Variants of an antibody Fv against a BrnT family toxin

The starting design was an antibody Fv modelled across the helices and strands of a BrnT family toxin from Actinomycetes. No experiment underlies the structures or binding outcomes described here; all are predictions.

Target sequence: MTWTEESEDHIARHGVTPEEVQEALYTRPRWITPGRGETTLVFAMTDAGRYLLVVIAPAHDGGAYVVTARDLNDSERRTFRRKGR

Starting design: VH: QVQLVQSGAEVKKPGSSVKVSCKASGYGLLIYVISWVRQAPGQGLEWIGGIFVLLSKTNYNAKFQGRVTITVDKSTTTAYMELSSLRSEDTAVYFCARYIYGVGTDDDVVWGQGTTVTVSS VL: DIQMTQSPSSLSASVGDRVTITCKASQSIIPMVAWYQQKPGKAPKFLIYAADSRASGVPDRFSGSGSGTDFTLTISSLQPEDFATYFCQQTLLYPETFGQGTKLEIK

The two are predicted to dock like this:
């Protein structure tokens, strides 16, 4: 995962750490779906039980970078509980 | 606090072009899209297109069929929307807005004050 | 493309009333729906994101809900400053699309 200083600063405003994001991206259950443009939405849960939305986009090096991450709201958590694996 | 300040009102003849600027003041632009939306008199909002600043990646509403070009100058933190081959139905207030690239608009959304473009013969 | 159909197109109400405005998406979507308030001659003011999340500084009387194709904005106790036009927007996929608006007028 590629990070920018701006994206790390933005997720900190949501009280989210890069470590929580990395954990969420590699931990099941997850639900992954296309977003607008070239983005991908990752709905996931940390080992501590925190539900996150992580938005990723293509990086210059052919990998992916984290655009933003935040907690799920109630509607999103209900959807994730039905869909996540 | 981020503000988006747009260029002033324009009066144009049919067939000409207009270029509206949108300058972001304050912190943070790279992870955002600068989007352009217009509102004709008495009408609703219509999305024109946007640019993801980090990658300078554009997306356009097909309705504008190559008449629109959206650019950003990162050094001045200014986005531009140029609309060519103007018609009377292009008369509208043109807004820029800044929001997170991707989905799930969070509360980090800012709108410019709007730019009136009048196309008349 | 995802179309957003908003209803009603206009609504008359009194201060203190509970008001509900609906948007219907042309296909089932993840609830990435925003709501805006707009007064004449002003830029839209952001109210709700992700269907049910209130933007910072938006009073508690504004709430959103919905899933699938059906989304609502509710104002629980209408105040004089709430008379405006309201728009929904889907932000899931390009092209971004708006509902046609609901004009909320004083009765």
């Amino acid at each position: 995962m590629t990070w920018t200083e701006e994206s790390e600063d933005h997720i900190a405003r949501h009280g989210v750490t890069p470590e929580e994001v990395q954990e969420a991206l590699y931990t099941r259950p997850r639900w992954i779906t296309p977003g607008r443009g070239e983005t991908t939405l990752v709905f996931a849960m940390t080992d501590a039980g925190r539900y996150l939305l992580v938005v990723i986009a293509p990086a210059h090096d052919g990998g992916a970078y984290v655009v933003t991450a935040r907690d799920l709201n109630d509607s999103e958590r209900r959807t994730f509980r039905r869909k996540g694996r | 606090q981020v503000q988006l300040v747009q260029s002033g009102a324009e009066v144009k003849k049919p067939g000409s072009s207009v270029k509206v600027s949108c300058k972001a003041s304050g912190y943070g632009l790279l992870i955002y899209v600068i989007s352009w939306v217009r509102q004709a008199p008495g009408q609703g909002l219509e999305w024109i297109g946007g640019i993801f600043v980090l990658l300078s990646k554009t997306n356009y509403n097909a309705k504008f069929q190559g008449r629109v070009t959206i650019t950003v100058d990162k050094s001045t933190t200014t986005a531009y929307m140029e609309l060519s081959s103007l018609r009377s139905e292009d008369t509208a207030v043109y807004f820029c807005a800044r929001y997170i690239y991707g989905v799930g608009t969070d509360d980090d959304v800012v709108w410019g004050q709007g730019t009136t473009v009048t196309v008349s013969s | 493309d995802i179309q957003m159909t908003q209803s009603p197109s206009s609504l008359s109400a009194s201060v203190g009333d509970r008001v509900t405005i609906t948007c219907k998406a042309s296909q089932s979507i993840i609830p990435m729906v925003a709501w805006y308030q707009q007064k004449p001659g002003k830029a839209p003011k952001f109210l709700i994101y992700a269907a049910d999340s209130r933007a910072s500084g938006v009073p508690d009387r504004f709430s959103g809900s919905g899933s699938g194709t059906d989304f609502t904005l509710t104002i629980s106790s209408l105040q004089p400053e709430d008379f405006a036009t309201y728009f929904c927007q889907q932000t899931l996929l390009y092209p971004e699309t708006f509902g046609q608006g609901t004009k909320l007028e004083i009765k």

Residues are numbered sequentially along each chain. Heavy-chain CDR-H1 lay along the target helix bearing Glu6, CDR-H2 rested against target Tyr65, and CDR-H3 reached from target His10, Arg13 and His14 to Arg36 and Leu41. On the light-chain side, CDR-L1 covered target Trp31 and Phe43, CDR-L2 hydrogen-bonded to target Asn73, and CDR-L3 gathered around target Arg36.

1. Heavy-chain tyrosine 101 to leucine, with light-chain aspartate 52 to histidine and tyrosine 94 to glutamate, ranked worse than the start. The original residues had contacted target Glu38 and Thr39, Asn73 and Ser75, and Arg36 and Gly37, respectively. The variant could not be placed reliably on the target, so its contacts offered no explanation. The start remained the working design.

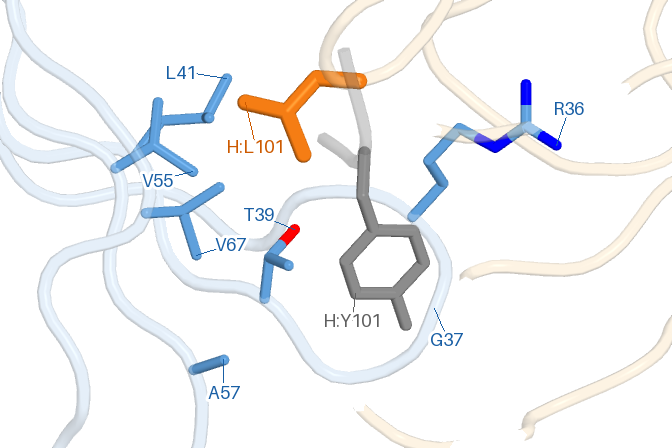
Heavy-chain tyrosine 101 to leucine near target Thr39 and Val67, with the old side chain gray, the new one orange and target residues blue. Throughout, dashed lines are the polar contacts of just the one model drawn; some don't hold up in repeat predictions, and the text doesn't count them.

2. Heavy-chain serine 56 to glycine and valine 103 to proline were predicted to stabilize the complex. Position 56 had no persistent target contact in either form, and proline lay against target Leu41 as valine had. Proline restricts the backbone and glycine frees it, so the gain may have come from loop shape. Both substitutions entered the working design.

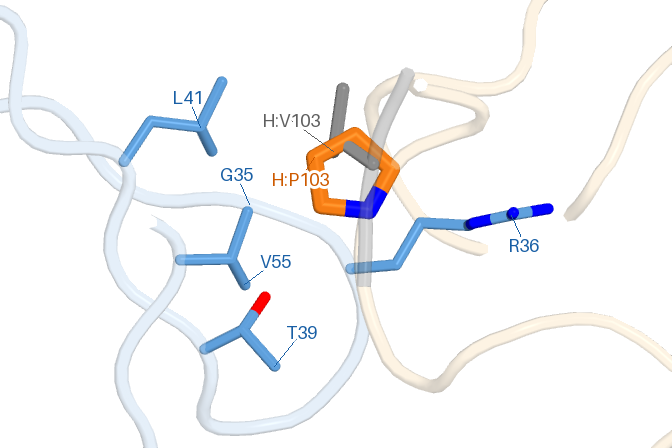
Heavy-chain valine 103 to proline beside target Gly35, Arg36 and Leu41.

3. Computed binding went down with heavy-chain tyrosine 101 to phenylalanine and aspartate 108 to tyrosine, plus light-chain leucine 93 to phenylalanine. Both phenylalanines preserved the earlier packing, but heavy-chain Phe101 lost the hydrogen bond to the target Glu38 backbone. Heavy-chain Tyr108 gave up a salt bridge to target Arg13 and a hydrogen bond to target His10. These polar losses plausibly outweighed new backbone bonds.

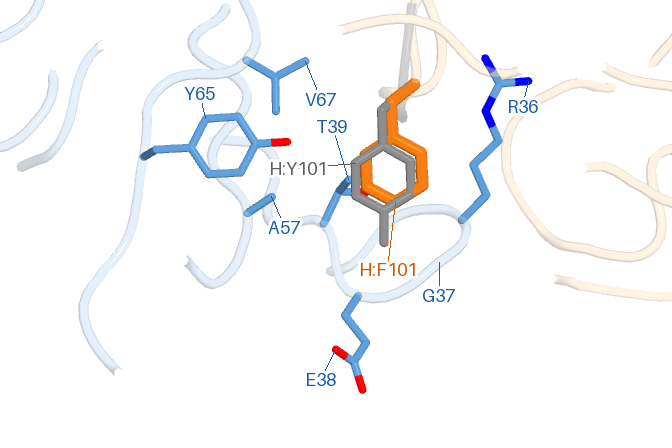
Heavy-chain tyrosine 101 to phenylalanine among target Glu38, Thr39 and Val67.

4. With heavy-chain glycine 28 to proline and tyrosine 99 to asparagine, and light-chain glutamine 89 to leucine, predicted affinity rose. The proline packed against target Glu6, while the other two positions eased away from target Arg36. Heavy-chain Ile100 and Pro103 gained contacts with that arginine, suggesting that CDR-H3 had room to settle around it. All three substitutions were carried forward, their separate contributions unresolved.

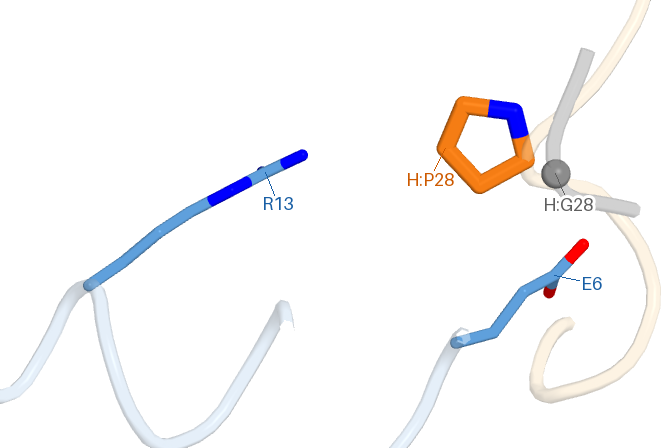
Heavy-chain glycine 28 to proline, with target Glu6 and Arg13.

5. Heavy-chain proline 28 to glycine, asparagine 99 to tyrosine and tyrosine 101 to proline were together predicted to be harmful. The two reversions loosened contact with target Glu6 and restored packing against target Arg36. Heavy-chain Pro101 still touched target Thr39 and Val67 but lost the hydrogen bonds to Arg36 and Glu38, which may have contributed.

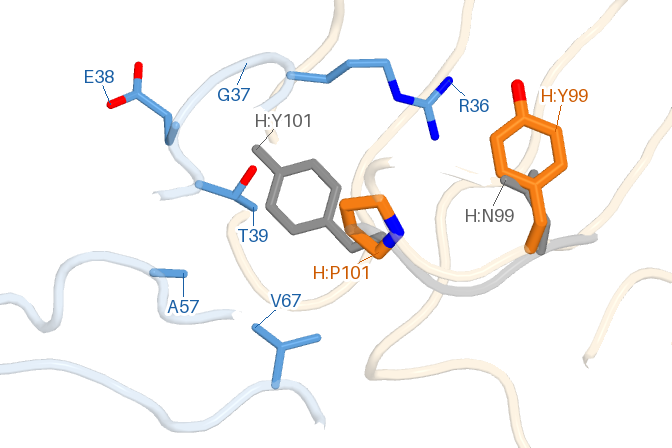
Heavy-chain tyrosine 101 to proline and asparagine 99 to tyrosine near target Arg36, Thr39 and Val67.

6. Light-chain aspartate 52 to glutamate and tyrosine 94 to arginine made predicted affinity fall sharply. The longer glutamate lost the hydrogen bond to target Asn73 and stayed near the like-charged target Asp74. The new arginine gave up contact with target Gly37 and set a positive side chain against target Arg36, probably a poorer partner for it than an aromatic ring.

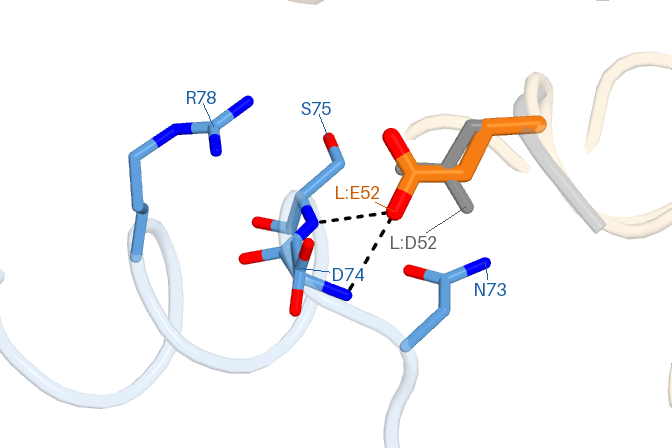
Light-chain aspartate 52 to glutamate beside target Asn73, Asp74 and Ser75.

7. Heavy-chain aspartate 106 to glycine and aspartate 108 to leucine were predicted to destabilize the complex. The first aspartate had hydrogen-bonded to target His10 and His14, and the second had paired with target Arg13. Neither replacement kept a lasting contact. A new salt bridge from heavy-chain Asp107 to target Arg36 apparently did not compensate.

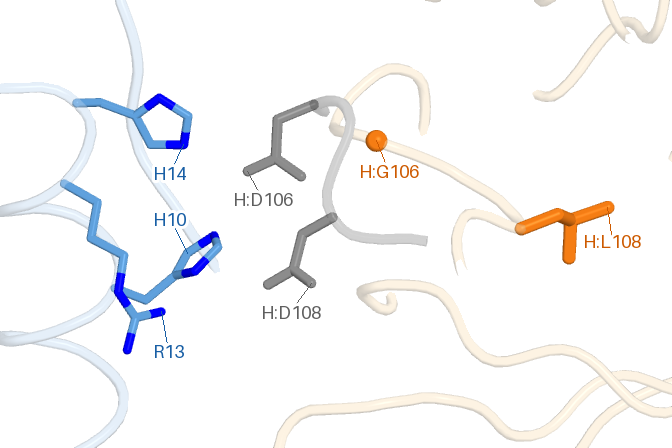
Heavy-chain aspartate 106 to glycine and aspartate 108 to leucine, with target His10, Arg13 and His14.

8. The variant with heavy-chain leucine 30 to histidine and asparagine 99 to glutamine ranked worse. Both positions kept their contacts, the former with target Glu6 and the latter, marginally, with target Arg36. The cost may have been indirect, since heavy-chain Leu29 and Ile31 lost their backbone hydrogen bonds to target Glu6.

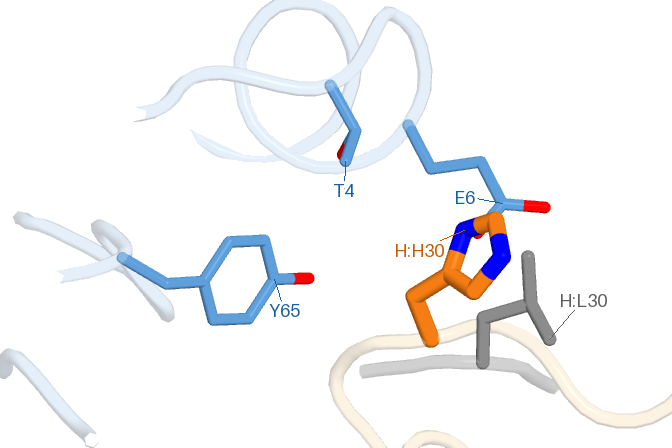
Heavy-chain leucine 30 to histidine near target Thr4, Glu6 and Tyr65.

9. Computed binding went down steeply with heavy-chain aspartate 106 to glutamine and light-chain tyrosine 94 to serine. The neutral glutamine let go of target His10 and His14, and the small serine only grazed target Arg36 and Gly37, where the ring had packed. Weakening two separate patches may explain the size of the drop.

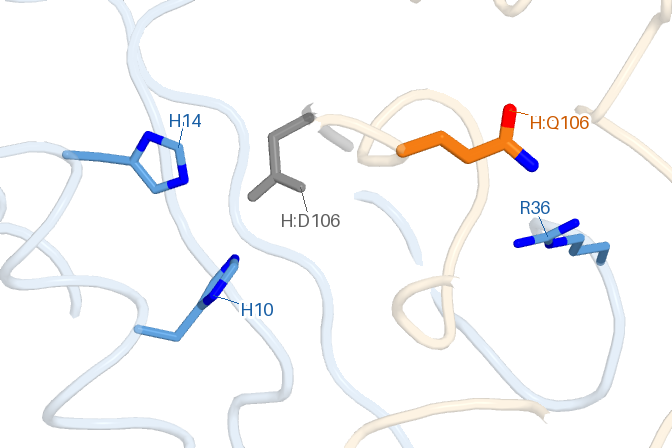
Heavy-chain aspartate 106 to glutamine, with target His10, His14 and Arg36.

10. Heavy-chain proline 28 to glycine and tyrosine 101 to alanine were jointly predicted to be helpful. Alanine kept the backbone hydrogen bond to target Arg36 while shedding contacts with target Glu38, Thr39 and Val67. Glycine made little contact with target Glu6, but neighboring heavy-chain Tyr27 gained packing there and a hydrogen bond to target Asp9. The ring at heavy-chain position 101 thus seemed dispensable, although the contacts did not fully explain the gain. This variant became the working design.

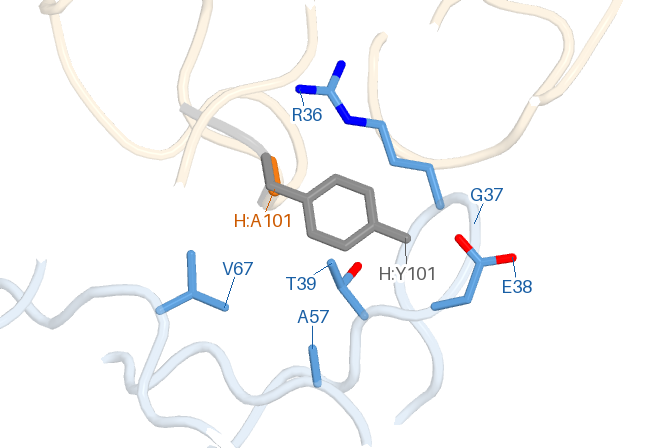
Heavy-chain tyrosine 101 to alanine near target Arg36, Glu38, Thr39 and Val67.

11. Heavy-chain aspartate 106 to arginine, with light-chain leucine 93 to tryptophan, ranked far worse. Tryptophan added a hydrogen bond to the target Pro34 backbone, but arginine lost those to target His10 and His14. A long, positive side chain probably suited these histidines poorly, particularly with target Arg70 nearby.

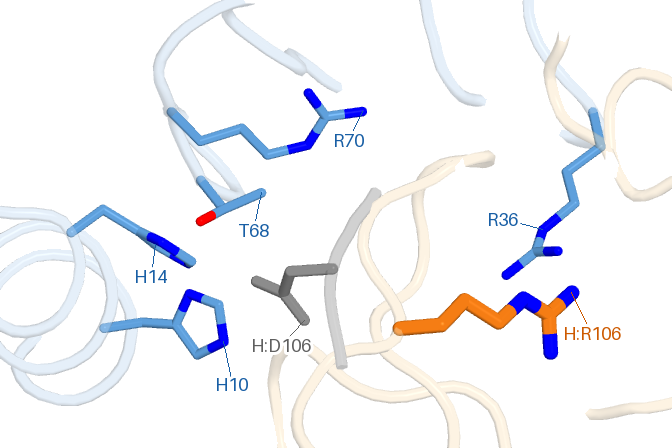
Heavy-chain aspartate 106 to arginine among target His10, His14 and Arg70.

12. Predicted affinity fell markedly with heavy-chain alanine 101 to isoleucine and threonine 105 to serine. Isoleucine added packing against target Thr39 and Val67, whereas serine, lacking threonine's methyl group, lost contact with target Leu53. Heavy-chain Leu54 and Leu55 also lost some packing. The missing methyl or a loop shifted by the branched isoleucine could have been responsible.

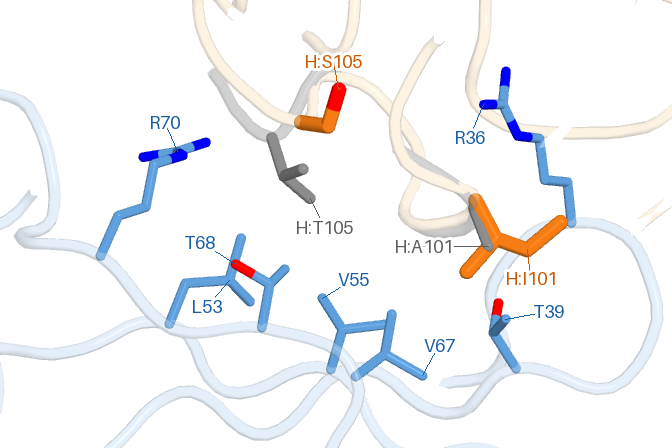
Heavy-chain alanine 101 to isoleucine and threonine 105 to serine, with target Thr39, Leu53 and Val67.

13. Heavy-chain aspartate 108 to tyrosine, with light-chain proline 31 to glutamate and alanine 50 to arginine, was predicted to destabilize the complex strongly. Tyrosine rested against target His10 but could not keep the salt bridge to target Arg13. Glutamate gained a hydrogen bond to target Ser75 yet approached target Glu76, and arginine lay near target Arg70. Like-charge repulsion probably compounded the lost ion pair.

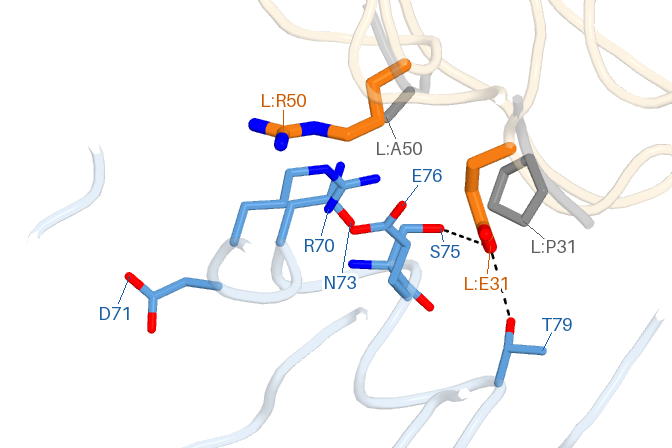
Light-chain alanine 50 to arginine and proline 31 to glutamate near target Arg70, Ser75 and Glu76.

14. With heavy-chain leucine 55 to glutamate and aspartate 106 to glutamate, computed binding went down. Heavy-chain Glu106 kept the histidine hydrogen bonds and added one to target Thr68. Heavy-chain Glu55 traded packing against target Glu38, Pro58 and Tyr65 for a hydrogen bond to target His60, while heavy-chain Tyr27 lost its hold on the helix. Lost packing was a plausible cause, though the longer acid at position 106 could not be cleared.

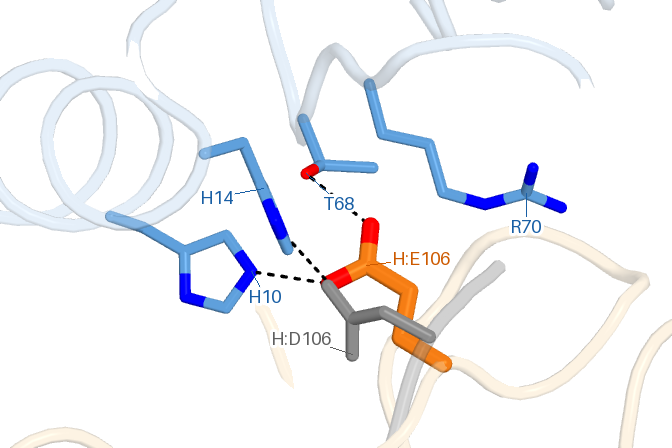
Heavy-chain aspartate 106 to glutamate among target His10, His14, Thr68 and Arg70.

15. Heavy-chain alanine 101 to aspartate and light-chain glutamate 96 to aspartate were predicted to be very harmful. The shorter light-chain acid retained its salt bridge to target Arg36. Heavy-chain Asp101 exchanged its backbone bond to that arginine for a hydrogen bond to target Tyr65. This loss, and placing a charge near the nonpolar target Val67, may both have been costly.

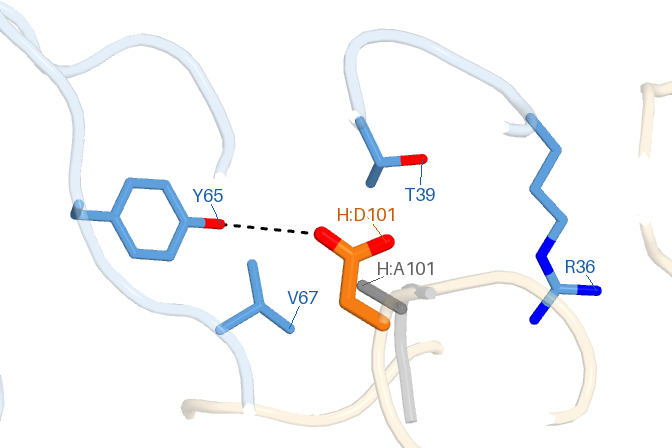
Heavy-chain alanine 101 to aspartate near target Arg36, Tyr65 and Val67.

16. Heavy-chain asparagine 99 to glutamate and proline 103 to glycine left predicted affinity about unchanged. Glutamate formed a salt bridge with target Arg36, but glycine gave up proline's packing against target Gly35, Arg36 and Leu41, and heavy-chain Gly102 lost its backbone bond to that arginine. Gain and loss may have cancelled, and the substitutions were not kept.

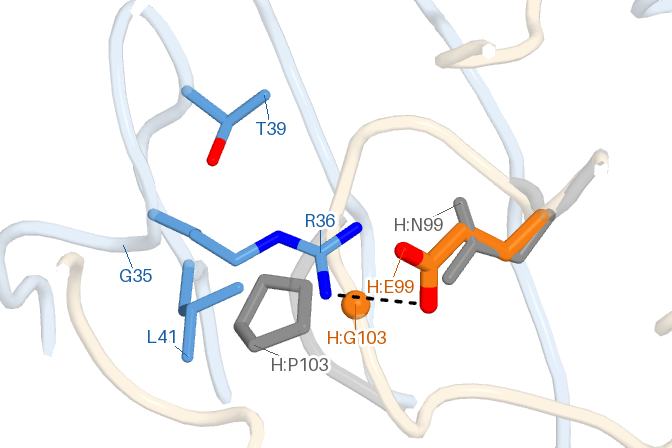
Heavy-chain proline 103 to glycine and asparagine 99 to glutamate beside target Gly35, Arg36 and Leu41.

The best design overall was variant 10, which ranked far better than the start and had a confidently predicted interface. It differed from the start by heavy-chain Gly56, Asn99, Ala101 and Pro103 and light-chain Leu89.

Final design: VH: QVQLVQSGAEVKKPGSSVKVSCKASGYGLLIYVISWVRQAPGQGLEWIGGIFVLLGKTNYNAKFQGRVTITVDKSTTTAYMELSSLRSEDTAVYFCARNIAGPGTDDDVVWGQGTTVTVSS VL: DIQMTQSPSSLSASVGDRVTITCKASQSIIPMVAWYQQKPGKAPKFLIYAADSRASGVPDRFSGSGSGTDFTLTISSLQPEDFATYFCLQTLLYPETFGQGTKLEIK

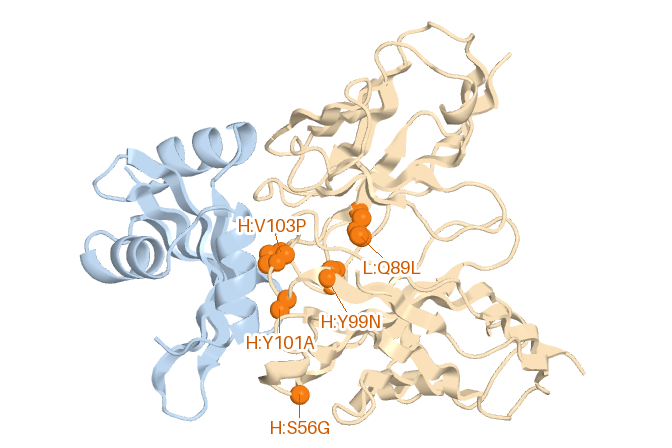
The final complex, with the target pale blue, the binder pale orange and side chains that differ from the start as orange spheres.

Because every variant combined substitutions, preferences at single positions are inferences. The predictions favor a binder that surrounds target Arg36 with backbone hydrogen bonds from heavy-chain positions 100 to 102, an aromatic ring at light-chain 94 and glutamate at light-chain 96. Within CDR-H3 they favor alanine at 101, proline at 103 against target Leu41, threonine at 105 against target Leu53, and aspartates at 106 and 108 facing target His10, Arg13 and His14. At the edges they favor keeping the CDR-H1 backbone on target Glu6, a nonpolar side chain at heavy-chain 55 and aspartate at light-chain 52 beside target Asn73. They disfavor removing either of those CDR-H3 acids, replacing heavy-chain Ala101 with isoleucine or aspartate, and bringing like charges up to target Arg36, Arg70 or Glu76.